Changes to a minibinder for a polyisoprenoid-binding protein

The target is a polyisoprenoid-binding protein from Burkholderiales.

Target sequence: MTKLFASLLFTAALLPAQAATLQPEKSDVTFTFKQMGVPVDGKFKKFEAQLDFDAKKPEAGKIAFTVDLGSVSLGDPSFDKELAGATWFDTKRNGKATFVSTGIKATGPGKYDVAGKLTIKGAARDLVVPITVAGGVASGSVPIKRLDFKIGDGEWADTSIVANDVTVKFKLAFAGL

Starting binder sequence: MDAQKEFLKAFKKLFKKLKEKGGSEEELKALNRIFFEEFRDFLKNGDVKPVLKIAEEILKAIQ

Co-folded model of the target and the binder:
């Protein structure tokens, strides 16, 4: 009963009447962190997006974005396994990161500020994500403070080892955008 | 993990010393590659002793 009531609330937020279709093979979600001051690049191989957006009525738009945290890769199976573990993403308990918009504001031609809630490892933070929409692609770059979400605990919480700021870049191609 | 703590402590010392000696961006990147190579081996076998031995040799080379 409690689960059904929660589902009804989230169903109204999760099932837009018409959504542009994500084209994963033309899309990319990457991140850069500094380890001992040296930039290291990674990516997420699996993600989903629901985009109900009309440029004529941006404030009525809805964006939901989900990343499969178990799809994380630094290009090495040993490191990929470590990142999926309890120290980092803890994917056995927390398989997904989600961003759900709460408001969209046009800031210029093809440019929008998307307010929303980012949830990773059960922790939630409000943020505003600037995006550019051009040629059917929604793109942008956002700094994330990894320790707000307890990503890298114990000795890895030392920011001189891995910096707190992680830059996330996305390029999400949609059919019908 | 005590062994992982020793690993990170050893490399933290190496990066600190290299920066103090005015290490170039390329030298820092090279040390970072060694860090990941040694960390990969450490993740597979859990033995920090080979890492500490290599870290001591590197420390001597940068002093």

Every structure and effect on binding described here is a model's prediction, and none has been measured.

The starting binder serves as the template for F7L+D41Y. Neither F7 in helix 1 nor D41 in helix 2 has a steady contact with the target. The variant shows reduced predicted binding and is dropped. The new side chains also stay clear of the target, while binder F35 loses its contact with target W156. Any effect is presumably indirect, perhaps through the way the helices settle together.

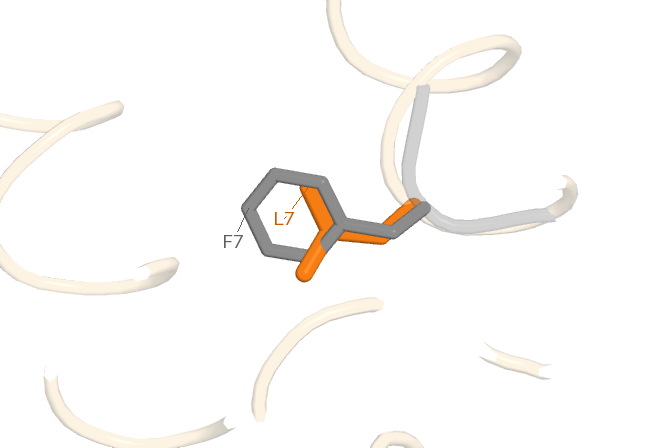
F7L, with no target residue near enough to draw; close-ups show old side chains in gray, new ones in orange and target residues in blue. The close-ups each come from a single predicted structure, whose polar contacts are dashed; the text counts only contacts that most of the models share.

F35I+F36L replaces neighboring rings in helix 2. Binder F35 rests against target Q35 and W156, and binder F36 against target Q35, V40 and F79. Grafting the pair onto the template greatly loosens its modelled grip. I35 has no steady contact, L36 keeps only target F79, and binder N32 loses its hydrogen bond to the target Q35 backbone. These smaller, purely hydrophobic side chains seem unable to hold Q35, though either could be responsible.

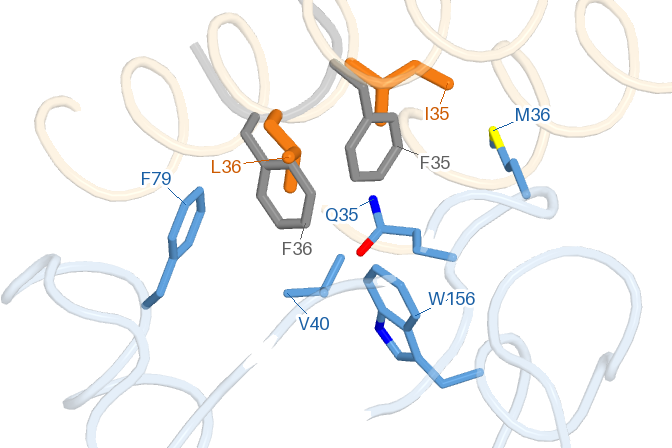
F36L and F35I beside target Q35, M36, V40, F79 and W156.

K12A+K19E removes two lysines from helix 1. K12 forms a salt bridge with target D158, whereas K19 only grazes target M36. From what the model says, the pair likely diminishes binding by a large margin. Both new residues merely brush M36, and the salt bridge is gone. Its loss is the simplest explanation, although making the binder more negative near an acidic target loop may also matter.

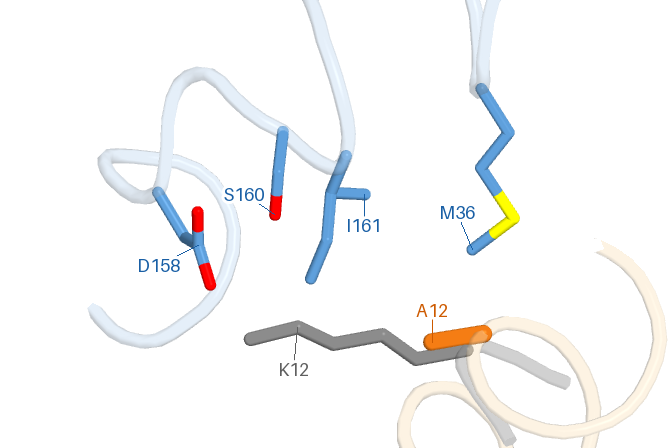
K12A with target M36, D158, S160 and I161.

L28A+F39V shrinks two side chains in helix 2. L28 lightly touches target V38, and F39 lies against target F79 and W156. Predicted binding is much reduced, and the model can no longer place the binder reliably. There are no new contacts to interpret, but valine is probably too short to span the aromatic residues that F39 reaches.

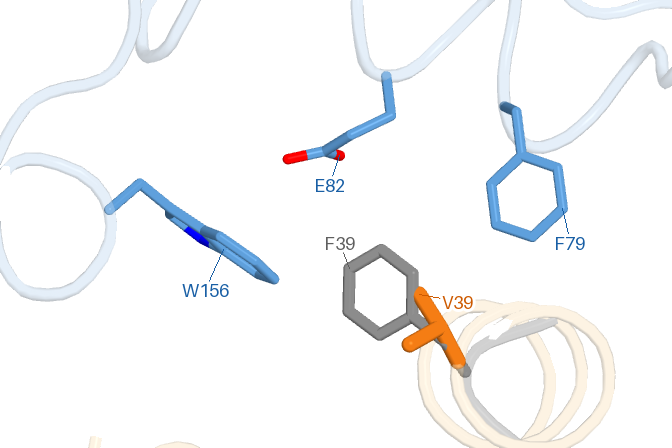
F39V with target F79, E82 and W156.

N32Y+F39H changes the same ring along with a polar residue in helix 2. Binder N32 hydrogen-bonds to the backbone and side chain of target Q35 and leans on V38, while F39 meets target F79 and W156. Added to the template, these changes sharply weaken the predicted grip, leaving the binding position uncertain. Tyrosine may be too bulky for the close polar fit of N32, and histidine too polar for the aromatic patch.

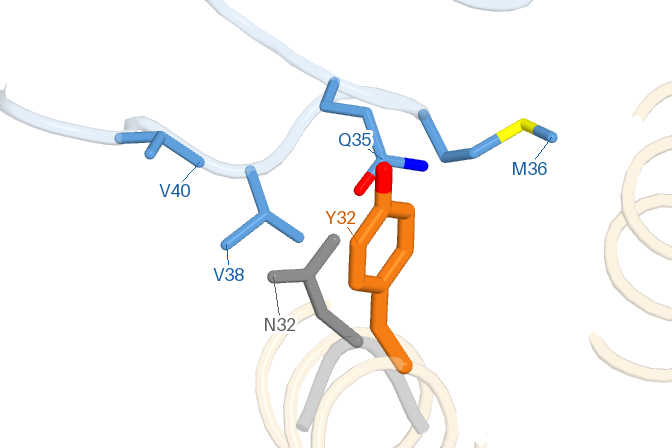
N32Y, laid onto the template's pose, with target Q35, M36, V38 and V40.

K12H+R40Y swaps out two positive residues. K12 pairs with target D158, and R40 in helix 2 pairs with target D76 while lying against F79. The model suggests that binding falls steeply. H12 touches target M36 and I161 and hydrogen-bonds to S160, and Y40 rests on target D76 and S78. Both salt bridges disappear, as does the bond from binder N32 to the target Q35 backbone. Neutral contacts appear to be poor substitutes for charge pairing here.

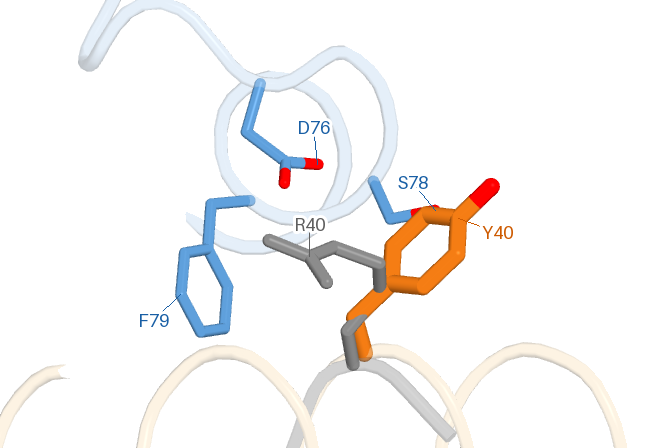
R40Y with target D76, S78 and F79.

F11W+L28I alters the fringe of the interface, where F11 in helix 1 skims target M36 and L28 skims target V38. This variant shows weaker computed binding. W11 still only skims M36, and I28 brushes both M36 and V38. Binder Q4 gains a hydrogen bond to target W156, and binder K29 a contact with target V38, so the contacts do not explain the decline.

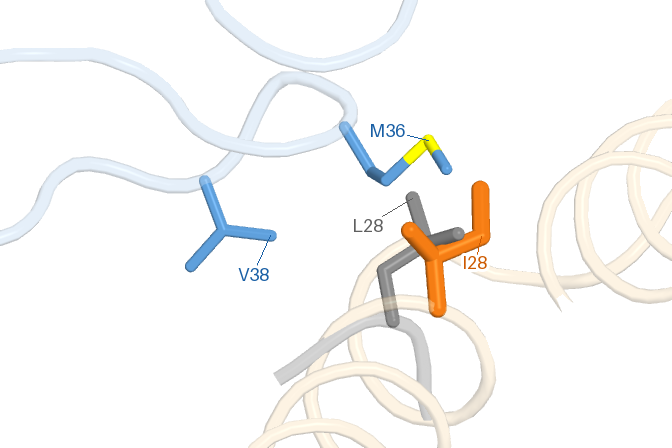
L28I with target M36 and V38.

N32M+F36S changes two binder residues that hold target Q35, N32 through hydrogen bonds and F36 through a ring that also reaches target V40 and F79. Grafting them onto the template costs much of its predicted grip, and no dependable bound arrangement emerges. Methionine cannot reproduce the hydrogen bonds of an amide, and serine may be too short to reach Q35 or F79.

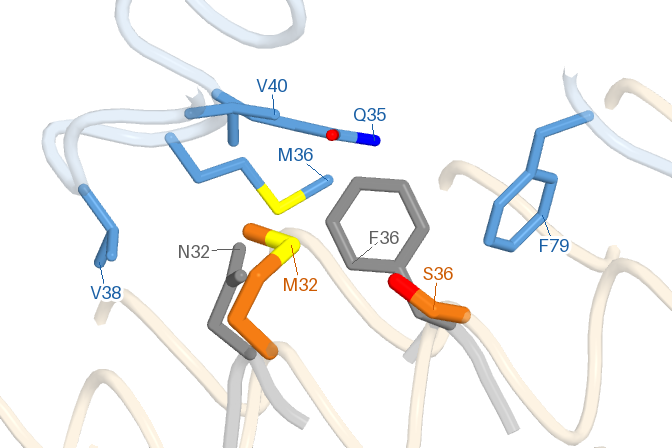
N32M and F36S with target Q35, M36, V38, V40 and F79.

K5G+F15I acts on helix 1, where K5 lies against target E155 and F15 against target M36. According to the model, it likely has little effect on binding, and the template stays. G5 hardly reaches E155, but I15 keeps the M36 contact, which binder F11 now shares. Binder Q4 and K12 gain hydrogen bonds to target W156 and the E155 backbone, respectively, while binder N32 loses its bond to the target Q35 backbone. Gains and losses may cancel.

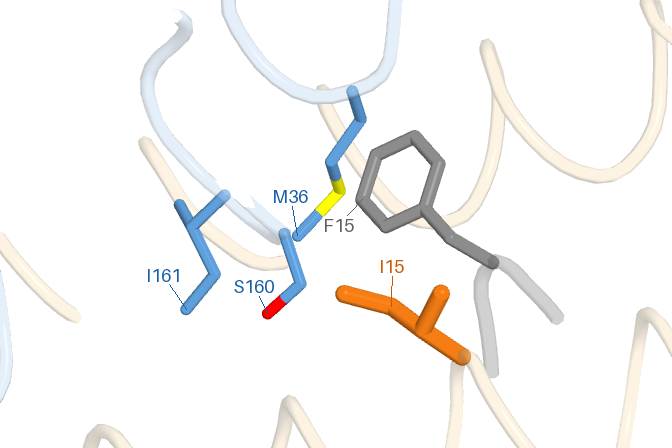
F15I with target M36, S160 and I161.

L8R+F11W also lies in helix 1. L8 nestles against target W156 and I161, and F11 just reaches target M36. The variant shows far weaker predicted binding, with no trustworthy placement on the target. A charged arginine in the hydrophobic spot held by L8 is the likelier problem, since the earlier variant containing W11 suffered less, but W11 may contribute.

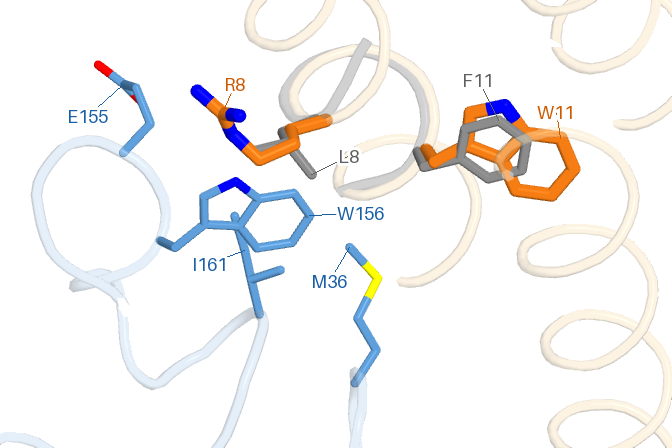
L8R and F11W with target M36, E155, W156 and I161.

M1S+F15Y changes the binder's first residue, which has no steady target contact, and the ring resting on target M36. Grafting these onto the template improves its predicted grip, and the variant becomes the new template. S1 has no steady contact either, but Y15 keeps M36 and adds a hydrogen bond to the target G37 backbone. Binder F11 and L31 settle against target M36, and binder K29 against target V38, though binder L8 loses target I161. The tyrosine hydroxyl plausibly anchors this loop, although its effect is not separated from that of M1S.

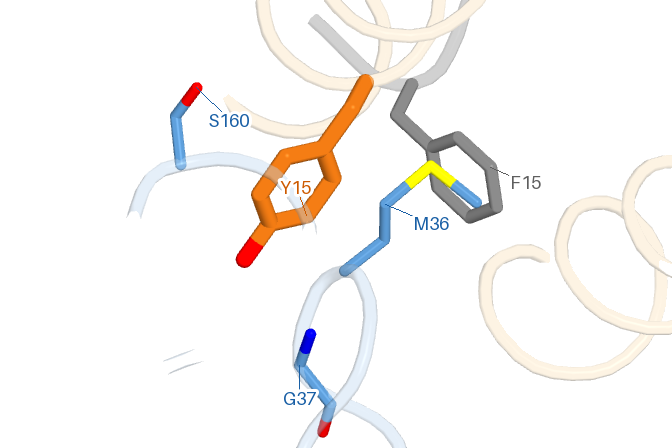
F15Y with target M36, G37 and S160.

Y15F+R40F removes the hydroxyl that bonds to target G37 and the arginine that pairs with target D76 and touches F79. The model expects a large loss of binding. F15 retains only target M36, and F40 spreads over target S78, F79 and E82 without a salt bridge. Binder F11 and K29 lose their recently gained contacts. As with Y40, a ring does not seem to replace the arginine's charge, though the lost G37 bond probably shares the blame.

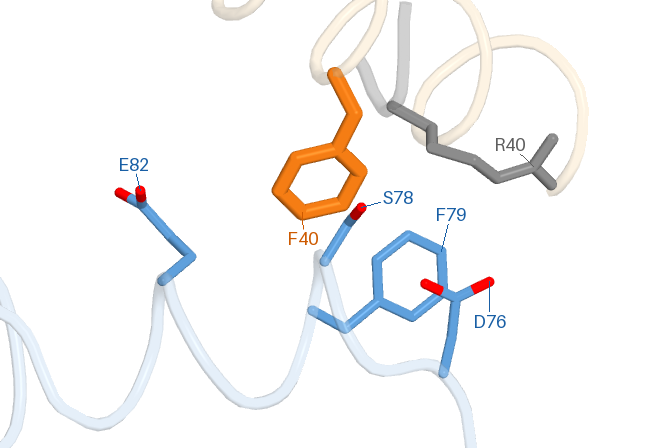
R40F with target D76, S78, F79 and E82.

A30L+F36N changes helix 2 at A30, which has no steady target contact, and at F36, which touches target Q35, V40 and F79. The variant shows improved predicted binding and takes over as the template. L30 stays off the target. N36 gives up V40 but keeps F79 and hydrogen-bonds to Q35. Binder N32 also fits more closely against target Q35 and gains a bond to the target M36 backbone. An amide can partner glutamine as leucine cannot, and reaches farther than serine, which may explain the gain. L30 could also help by stabilizing the binder.

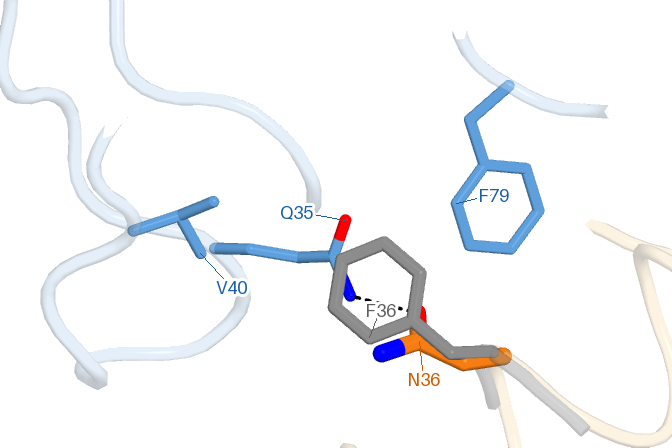
F36N with target Q35, V40 and F79.

K29E+D41Y reverses the charge of K29, which lies against target V38, and replaces D41, which has no steady contact. On the template, the pair leaves the modelled grip about unchanged and is not kept. E29 still touches V38, and Y41 remains off the target. The V38 contact probably uses the hydrocarbon stem common to lysine and glutamate. The tolerance of Y41 here also points toward F7L as the cause of the first variant's decline, although the template differs.

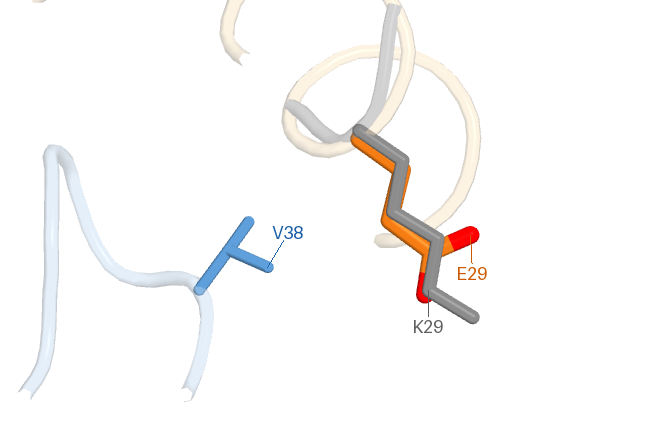
K29E with target V38.

K19Q+L28Y changes K19, now without a steady target contact, and L28, which brushes target M36 and V38. From what the model says, binding likely stays about the same, so the template is retained. Q19 makes no steady contact, and Y28 brushes the same residues as leucine. Position 28 seems to have room for a ring but little to gain from one.

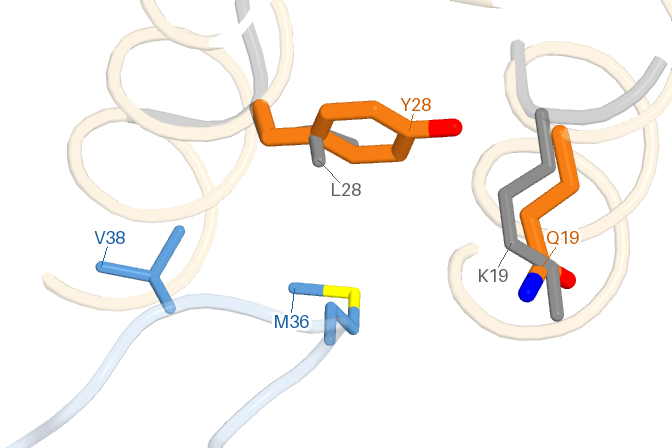
L28Y and K19Q with target M36 and V38.

K12H+N36L alters K12, which pairs with target D158 and lies along S160 and I161, and N36, which bonds to target Q35 and touches F79. The variant shows greatly reduced binding in the prediction. H12 hydrogen-bonds to D158 and S160 and keeps I161, but forms no salt bridge. L36 keeps only F79. Binder Y15 loses its bond to target G37, and binder L31 and N32 lose packing contacts with target M36 and Q35, respectively. Weakening both polar anchors apparently unsettles their surroundings.

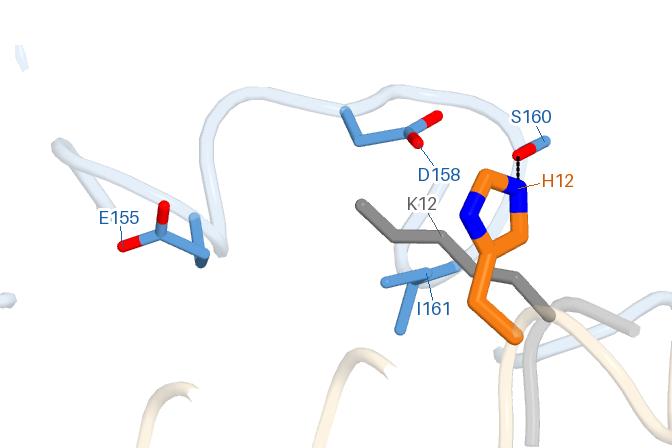
K12H with target E155, D158, S160 and I161.

L28Y+K29E combines changes at L28, which grazes target M36 and V38, and K29, which rests on V38. Grafting them onto the template leaves its predicted grip much as it was, and neither is carried forward. Y28 and E29 make the same contacts as the residues they replace, consistent with a permissive edge of the interface.

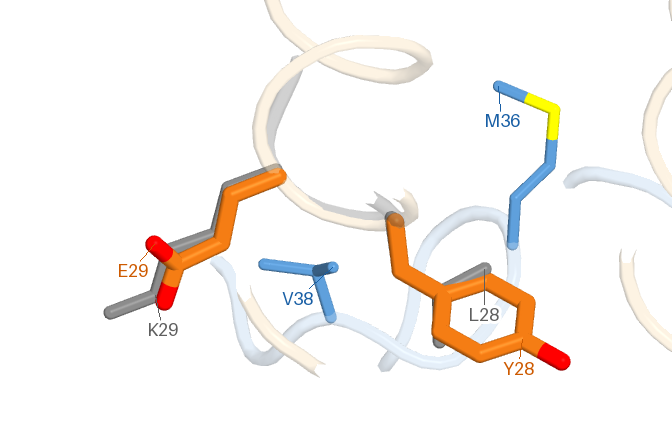
L28Y and K29E with target M36 and V38.

K5R+P50R changes K5, which lies against target E155, and P50 in helix 3, which has no steady target contact. The model indicates essentially no effect on binding, and the template stands. R5 touches E155 without forming a salt bridge, and R50 stays off the target. With glycine also tolerated earlier, position 5 appears to contribute little.

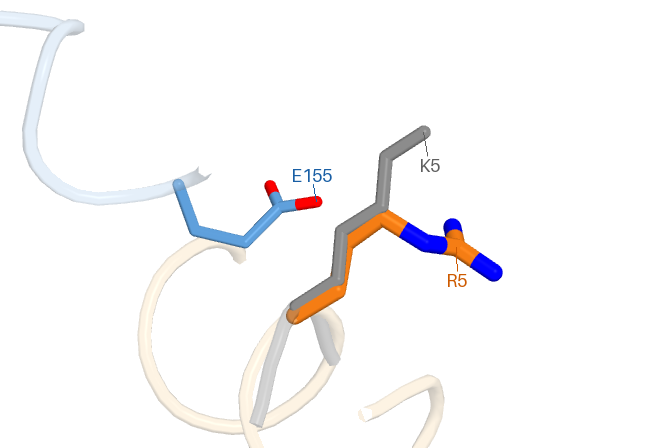
K5R with target E155.

The best design overall carries M1S+F15Y+A30L+F36N. It is predicted to bind far better than the starting binder, and the model is confident in its interface.

Final binder sequence: SDAQKEFLKAFKKLYKKLKEKGGSEEELKLLNRIFNEEFRDFLKNGDVKPVLKIAEEILKAIQ

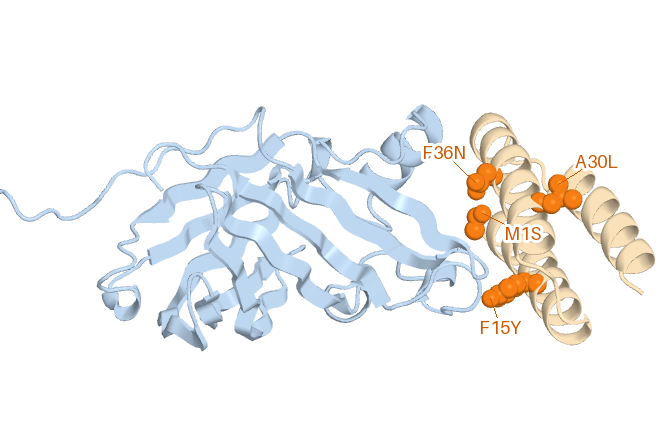
The final complex, with the target in pale blue, the binder in pale orange and side chains that differ from the start as orange spheres.

The predictions favor a hydrophobic center with well-matched polar groups around it, although paired changes leave each position's role an inference. In the center, binder L8, F35 and F39 cover target W156, and F39 and L43 cover target F79. Leucine at 8 and the rings at 35 and 39 look worth keeping, since variants with a charge at 8, a smaller side chain at 35, or valine or histidine at 39 all fare much worse.

Around target Q35, M36 and G37, the model favors side chains that can hydrogen-bond: asparagine at binder positions 32 and 36, and tyrosine at 15. Binder F11 and L31 complete the packing around M36. Target D158 and D76 appear to want positive partners, supplied by binder K12 and R40.

The predictions argue against losing either salt bridge, even in exchange for new neutral contacts, and against tyrosine or methionine at binder position 32, leucine or serine at 36, and tryptophan at 11. Binder positions 5, 19, 28, 29, 41 and 50 each accept some changes with no predicted gain, though variants with E19, A28 or I28 fare worse. Residues off the interface, such as F7, may still matter by supporting the helices that present these side chains.